# Antibody Fv variants against a pentapeptide repeat-containing protein

Target, a pentapeptide repeat-containing protein from Anaerolineae: MQLTREEIIATIKLAHRNGEVPNLRQADLWWINLNETNLQGIDLSQAYLRRADLSRANLQGTLLTEADLSGANLSGANLRHAELSRADLHEADLRQADLRETDLRGVNLRRAKYNDATLWPANFEPDQMDTIYDSEPGYAFS

Starting Fv, with heavy (HC) and light (LC) chains each numbered sequentially: VH: QVQLQQSDAELVKPGASVKISCKASGYIFIVHEMHWVKQKPEQGLEWIGYIFALRDKTKYNEKFKGKATLTADKSSSTAYMQLNSLTSEDSAVYFCKMEDLDYWGQGTTLTVSS VL: DIVMTQSQKFMSTSLGNRVSVTCKASQNVREFLAWFQQKPGQSPKTLIYSASTRESGVPDRFTGSGSGTDFTLTINNVQSEDLAEYFCQQTYTYPYTFGGGTKLEIK

Modelled complex:
């Protein structure tokens, strides 16, 4: 069952009002538009986010363990402290994304795009991961 | 309204320990980094480290490892910094600060005197 | 550690003048540079983040410029309330480090 943008935002607002971490584990979010959305601290573990638009979203502290983010637009997203272990990011757009302090153990980054503005965790080497360096800016509203 | 309320000034003897608190209100404490900064007169500002309470994750300036311990109580939205083995070099004003938003605590003055 | 250098420890100016506070990083920090104002007896206040973005509520006479290693805080039309110490800080890599500060006096 696929959730809408409005349902997700309502879920987050309700959880935050109750002082809780929103739970969207295994949510069906294929192709969803969540650009520029505040998604801090939510549990998206094992969520289906294939080709979702998460550009410029605030994903600080988000649980994305084993999530399917293949082909997702994460350009300009704040992913600090996100848990991305074993997530599938193949063909994702990570240009301008901030991945400092993330957990990337076991992540699939095949053909994911990055540029000089992408910020990686300490001692992470993206060129060892079959990534694509693309100097053009990622997705942005103008 | 975001507010960071720090504990009162402390006067302690060399070798003691102290625990400084920073109580946060007006925002969701656990999803923001809480930073600690030391200020000595004439020596400026030094970054001590942060705690990210959602994951109980800390990062320290290497200079302060072993000196400072950062903890948090999620239920009371309170960050703590414990300073150990105090010497006169630890006499300073200590601030808590939210990195994501521009809010500083009022500062806690620590005086270590023999 | 990245050393942040503010070469002028003291600056003196008159009301209405333009003053520039400089900050130099020992390594490229891109745009991860903030400027703070601290008035006597007060906590620091953020003026500028990301090298050039003014924090909410900060008067537009404060501007930040530069990237990489050379950064400038410019105060146009200096007012009496601008009597303060000004610090830069890099937030590019740990440990985050501050400049030594520049005290602005108003004649």
């Amino acid at each position: 069952m696929q959730l809408t943008r409005e349902e997700i935002i309502a879920t987050i607002k309700l959880a935050h009002r109750n002082g809780e971490v929103p739970n969207l584990r295994q949510a069906d979010l294929w192709w969803i538009n969540l650009n520029e959305t505040n998604l801090q601290g939510i549990d998206l573990s094992q969520a289906y986010l294939r080709r979702a638009d998460l550009s410029r979203a605030n994903l600080q502290g988000t649980l994305l363990t084993e999530a399917d983010l293949s082909g997702a637009n994460l350009s300009g997203a704040n992913l600090r402290h996100a848990e991305l272990s074993r997530a599938d990011l193949h063909e994702a757009d990570l240009r301008q994304a901030d991945l400092r302090e993330t957990d990337l153990r076991g992540v699939n980054l095949r053909r994911a795009k990055y540029n000089d503005a992408t910020l990686w965790p300490a001692n992470f080497e993206p060129d060892q991961m079959d990534t694509i360096y693309d100097s053009e800016p990622g997705y942005a509203f103008s | 309204q975001v507010q960071l309320q720090q504990s009162d000034a402390e006067l302690v003897k060399p070798g003691a320990s102290v625990k400084i608190s920073c109580k946060a209100s007006g925002y969701i404490f656990i999803v923001h980094e809480m930073h600690w900064v030391k200020q000595k007169p004439e020596q400026g500002l030094e970054w001590i480290g942060y705690i990210f309470a959602l994951r109980d994750k800390t990062k320290y300036n290497e200079k302060f490892k072993g000196k400072a311990t950062l903890t948090a109580d999620k239920s009371s939205s309170t960050a703590y910094m414990q300073l150990n083995s105090l010497t006169s070099e630890d006499s300073a004003v200590y601030f808590c600060k939210m990195e994501d938003l521009d809010y500083w605590g009022q500062g806690t003055t620590l005086t270590v005197s023999s | 550690d990245i050393v942040m250098t503010q070469s002028q420890k003291f600056m003196s100016t008159s009301l209405g003048n333009r003053v520039s506070v400089t900050c130099k990083a020992s390594q490229n920090v891109r745009e991860f540079l903030a400027w703070f104002q601290q008035k006597p007896g007060q906590s620091p206040k953020t003026l500028i983040y990301s090298a050039s973005t003014r924090e909410s509520g900060v008067p537009d006479r404060f501007t930040g410029s530069g990237s990489g290693t050379d950064f400038t805080l410019t105060i146009n039309n200096v007012q009496s309330e601008d009597l303060a110490e000004y610090f830069c800080q890099q937030t590019y890599t740990y440990p985050y480090t501050f400049g030594g500060g520049t005290k602005l006096e108003i004649k």

All structures, and all judgments of whether a mutation helps, harms or maintains binding, are computed rather than measured.

## HC K57R

HC K57R, in CDR-H2, ranks about level with the starting sequence, which remains the parent. Lysine packs against target H81 and E101, forming a salt bridge and a backbone hydrogen bond with the latter. Arginine keeps the backbone bond and H81 packing, adds a hydrogen bond to H81 and moves the salt bridge to target E83. With two glutamates in reach, either cation appears to fit.

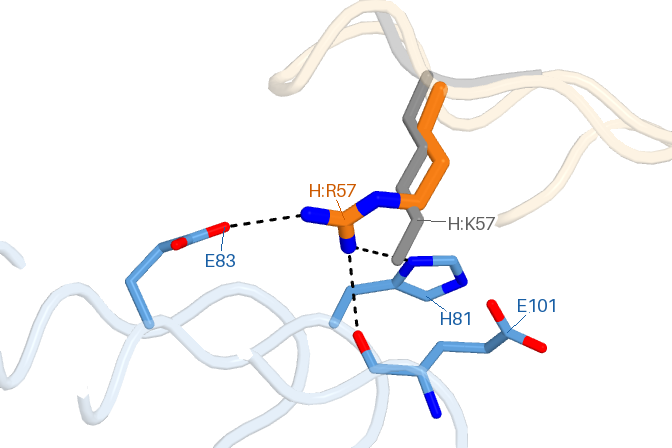
HC K57R beside target H81, E83 and E101, with the old side chain gray, the new one orange and target residues blue. These views use one predicted model apiece and draw its polar contacts as dashes; the text goes by what most predictions agree on, which may be fewer bonds.

## HC Y50K and HC R55Y

The CDR-H2 pair HC Y50K and R55Y is inferior by the score and is dropped. In the parent sequence, Y50 rests on target H81, while R55 bonds to the target G61 backbone, lies against L63 and pairs with E83. The variant cannot be placed reliably, and either the lost ring or the lost charge could be responsible.

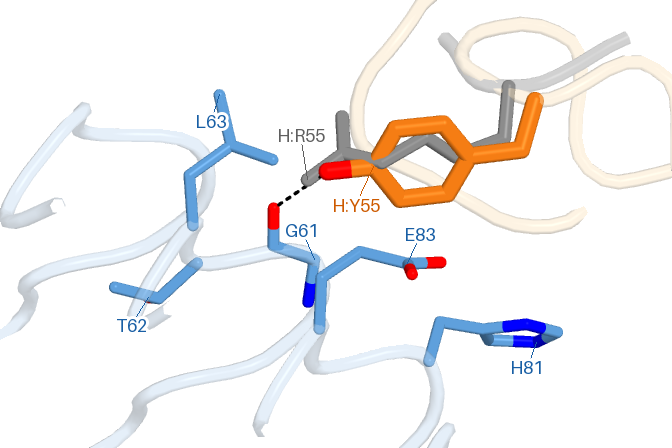
HC R55Y with target G61, T62, L63, H81 and E83.

## HC F52Y

With HC F52Y, also in CDR-H2, the modelled interaction gets weaker, so phenylalanine stays. Its ring lies against target Q60, G61 and H81. Tyrosine adds only a hydroxyl, yet the binding geometry becomes uncertain. There may be no room or partner for that polar group.

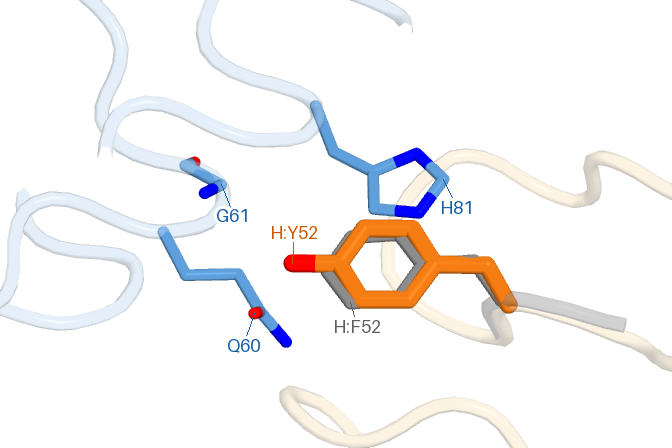
HC F52Y with target Q60, G61 and H81.

## LC Y94R

LC Y94R, in CDR-L3, ranks better and enters the parent sequence. Tyrosine hydrogen-bonds to target R80 and E101, whereas arginine gives up R80 and forms a salt bridge with E101. Elsewhere, HC K57 gains a hydrogen bond to target H81, and LC Y92 settles against target L119. Charge pairing with the glutamate plausibly outweighs the neutral bonds it replaces.

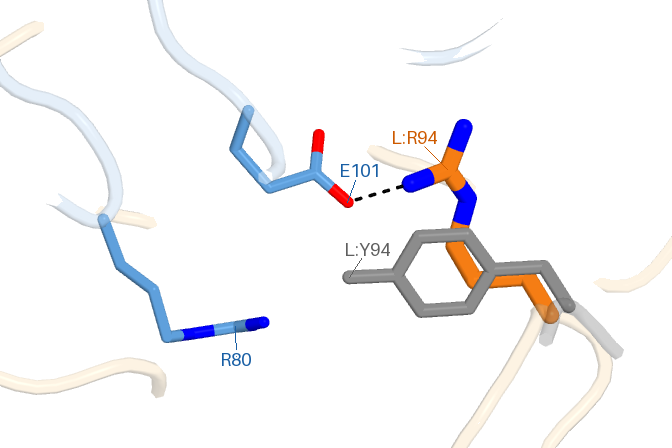
LC Y94R with target R80 and E101.

## LC R30K

The score is essentially unchanged by LC R30K, in CDR-L1, and the mutation is not adopted here. Arginine hydrogen-bonds to the backbone of target D116 and A117. Lysine reaches only D116, while HC Y50 gains packing against target E101. Either donor seems adequate for this stretch of backbone.

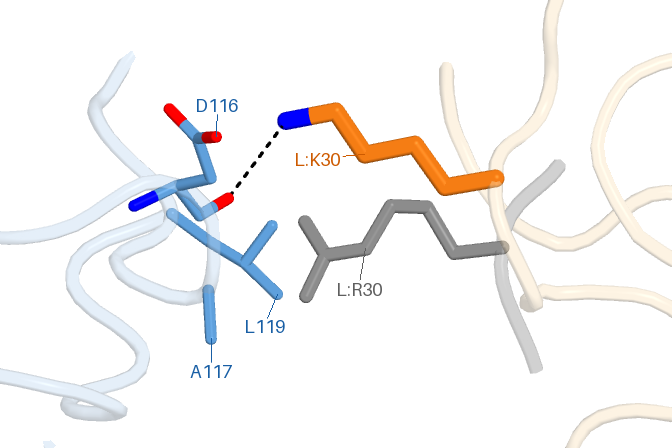
LC R30K with target D116, A117 and L119.

## HC K57Y

HC K57Y ranks far worse than the parent sequence and is discarded. Tyrosine preserves the packing against target H81 but loses lysine's hydrogen bonds to that residue and to the target E101 backbone. Since arginine was tolerated earlier, the position probably needs a flexible, positively charged donor.

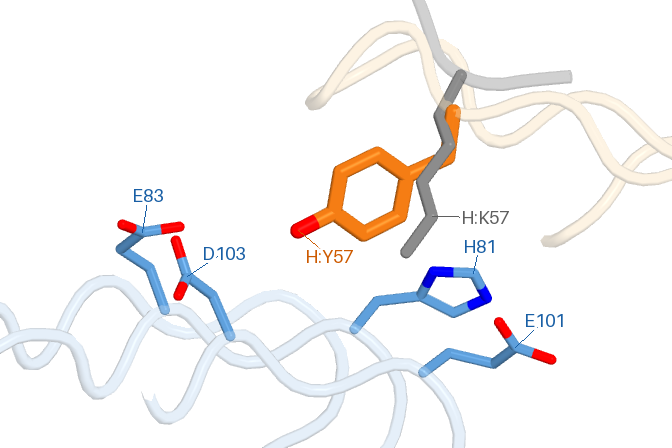
HC K57Y with target H81, E83, E101 and D103.

## HC F52L

The modelled interaction becomes much weaker with HC F52L, which is set aside. Phenylalanine covers target G61 and H81 in this parent, and leucine yields no dependable pose. A flat ring can lie close to glycine and histidine, a fit that a smaller, branched side chain may be unable to reproduce.

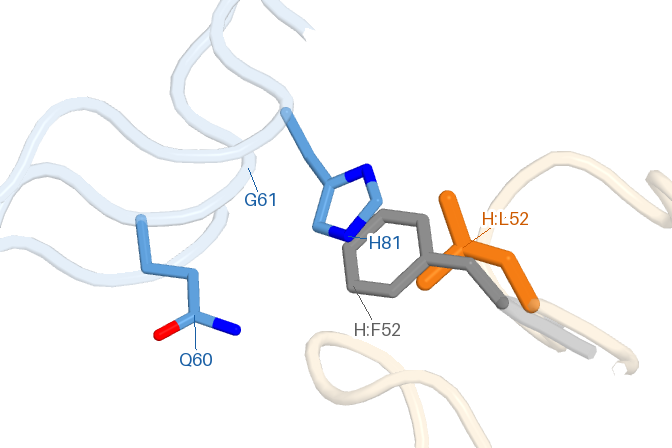
HC F52L with target Q60, G61 and H81.

## HC R55K

HC R55K is inferior by the score, so arginine is retained. Lysine keeps the salt bridge with target E83 and the packing on L63 and E83, but its backbone hydrogen bond goes to target H81 instead of G61. HC Y27 also loses its bond to the target Q40 backbone. Charge alone seems insufficient, and arginine's reach and broad hydrogen-bonding group may matter.

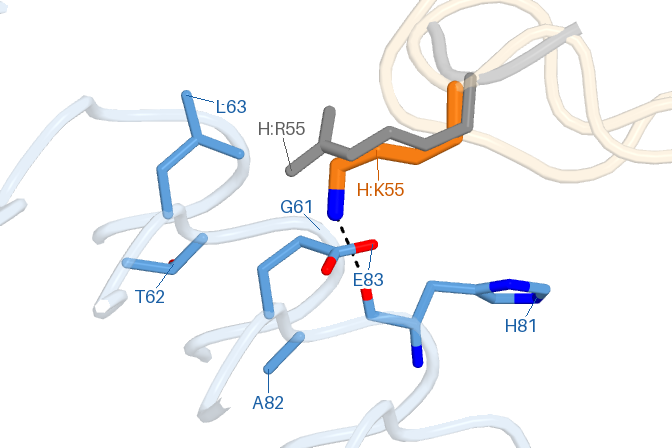
HC R55K with target G61, T62, L63, H81, A82 and E83.

## HC F52I

Isoleucine at HC position 52 (F52I) ranks far below the parent sequence and is not kept. The ring that covers target G61 and H81 is gone, and the complex is again modelled without confidence. Alongside leucine and tyrosine, this suggests a preference for a side chain that is both flat and nonpolar.

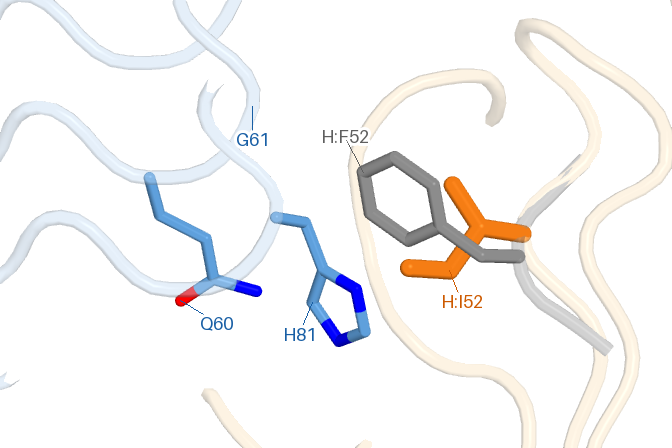
HC F52I with target Q60, G61 and H81.

## HC Y50R and LC F32N

Combining HC Y50R with LC F32N, in CDR-L1, greatly weakens the modelled interaction, and neither is carried forward. In the parent, HC Y50 packs on target H81 and hydrogen-bonds to E101, while LC F32 meets target L119. Both rings give way to strongly polar groups, which may suit these packing sites poorly. The pose is unresolved, and the two effects cannot be separated.

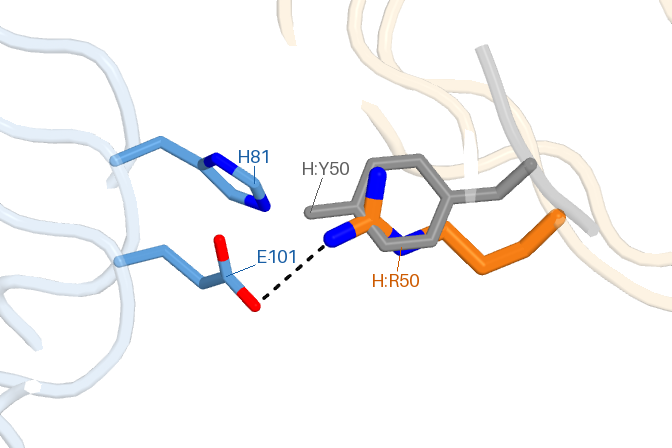
HC Y50R with target H81 and E101.

## LC F32V

LC F32V is superior by the score and joins LC Y94R in the parent sequence. Valine touches target L119 as phenylalanine did, so this hydrophobic contact does not require a ring. HC Y50 gains packing on target E101 and LC Y96 gains a hydrogen bond to it, while the LC Y92 backbone loses its bond to target R100. The smaller side chain may let the Fv sit more closely around E101.

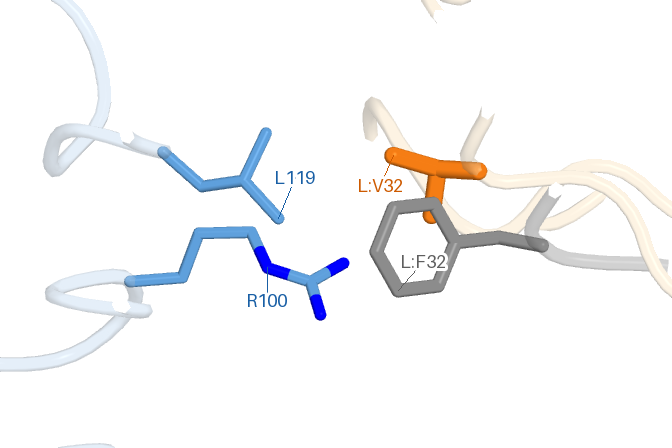
LC F32V with target R100 and L119.

## HC Y50A

HC Y50A ranks much worse, leaving the parent unchanged. Tyrosine packs against target H81 and E101 and hydrogen-bonds to E101, whereas alanine makes no lasting contact. HC K57 also loses its packing on H81, and LC Y96 its bond to E101. A new salt bridge from HC D100 to target R80 does not compensate. The tyrosine appears to support its neighbors as well as make its own contacts.

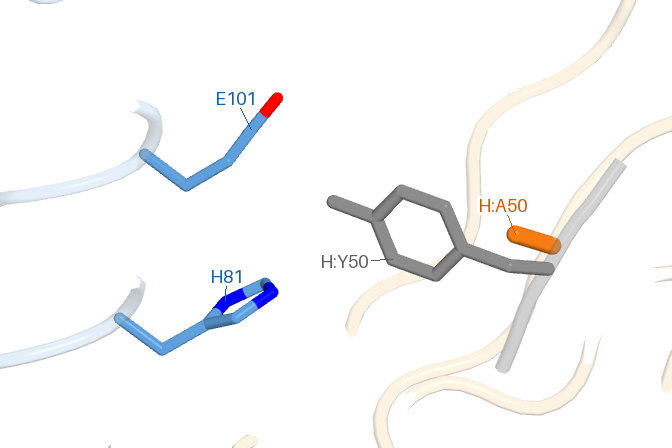
HC Y50A with target H81 and E101.

## HC F52Y and LC Y92S

Together, HC F52Y and the CDR-L3 mutation LC Y92S are markedly inferior by the score, and both are dropped. The original rings contact target Q60, G61 and H81 (HC F52) and target L119 (LC Y92). No trustworthy pose emerges for the variant. HC F52Y was already unfavorable alone, and serine offers a leucine little surface, but its own effect is not isolated.

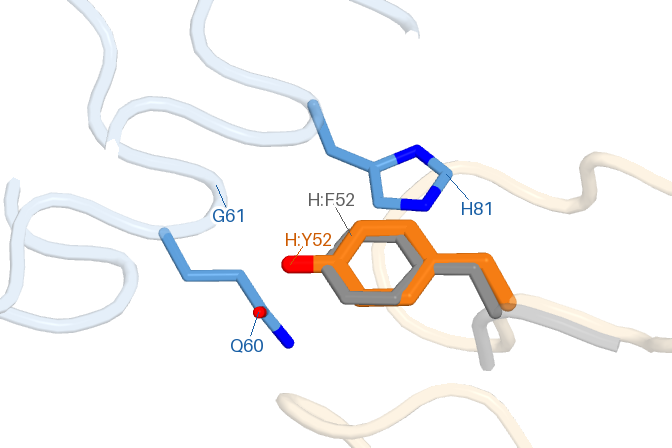
HC F52Y with target Q60, G61 and H81.

## HC D102G and LC R30K

The modelled interaction gets stronger with HC D102G, in CDR-H3, plus LC R30K, and both are kept. Neither aspartate nor glycine at HC 102 contacts the target consistently. LC R30 only grazes target D116 in this parent, whereas lysine hydrogen-bonds to the backbone of D116 and T118. HC D100 gains a salt bridge with target R80, and HC I28 replaces HC Y27 against target H16.

Glycine might let CDR-H3 adjust. However, LC R30K made no clear difference alone in an earlier parent and HC D102G is never tested alone, so the gain can be assigned only to the pair.

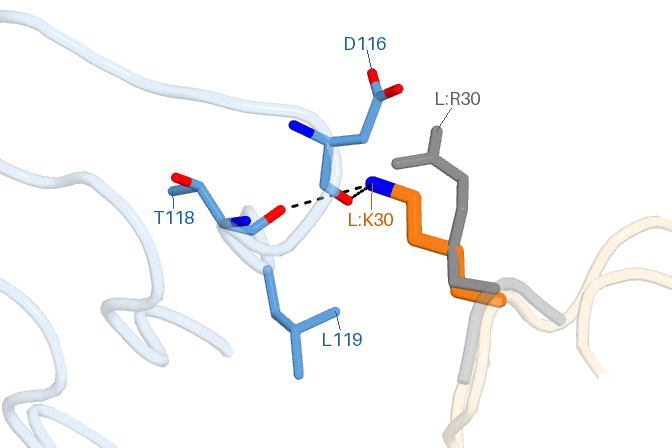
LC R30K with target D116, T118 and L119.

## Final sequence and target preferences

The best design carries HC D102G and LC R30K, F32V and Y94R. It ranks far better than the starting Fv, and its interface is predicted with confidence.

Final Fv: VH: QVQLQQSDAELVKPGASVKISCKASGYIFIVHEMHWVKQKPEQGLEWIGYIFALRDKTKYNEKFKGKATLTADKSSSTAYMQLNSLTSEDSAVYFCKMEDLGYWGQGTTLTVSS VL: DIVMTQSQKFMSTSLGNRVSVTCKASQNVKEVLAWFQQKPGQSPKTLIYSASTRESGVPDRFTGSGSGTDFTLTINNVQSEDLAEYFCQQTYTRPYTFGGGTKLEIK

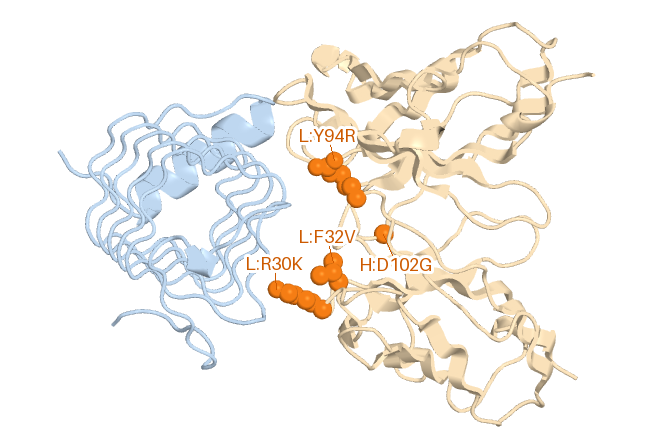
The final complex, with the target pale blue, the binder pale orange and side chains that differ from the start as orange spheres.

The predictions favor a CDR-H2 that surrounds target H81. This calls for phenylalanine at HC 52 over target Q60, G61 and H81, and tyrosine at HC 50 against target H81 and E101. Arginine is preferred at HC 55, where it pairs with target E83 and bonds to the nearby backbone. Either lysine or arginine suits HC 57.

Charge complementarity extends this core. Target E101 favors arginine at LC 94 and also accepts a hydrogen bond from LC Y96. Target R80 pairs with HC E33 and D100, although neither is varied here. Target L119 is covered by LC Y92 and a hydrophobic residue at LC 32, where valine outranks phenylalanine. Lysine at LC 30, which bonds to the target backbone, and glycine at HC 102 are favored as a pair.

The predictions argue against tyrosine or branched aliphatic residues at HC 52, alanine at HC 50, lysine at HC 55 and tyrosine at HC 57. Combinations that replace interface rings with polar or charged side chains also rank worse, and keeping the parent's charge or hydrophobicity does not by itself preserve predicted binding.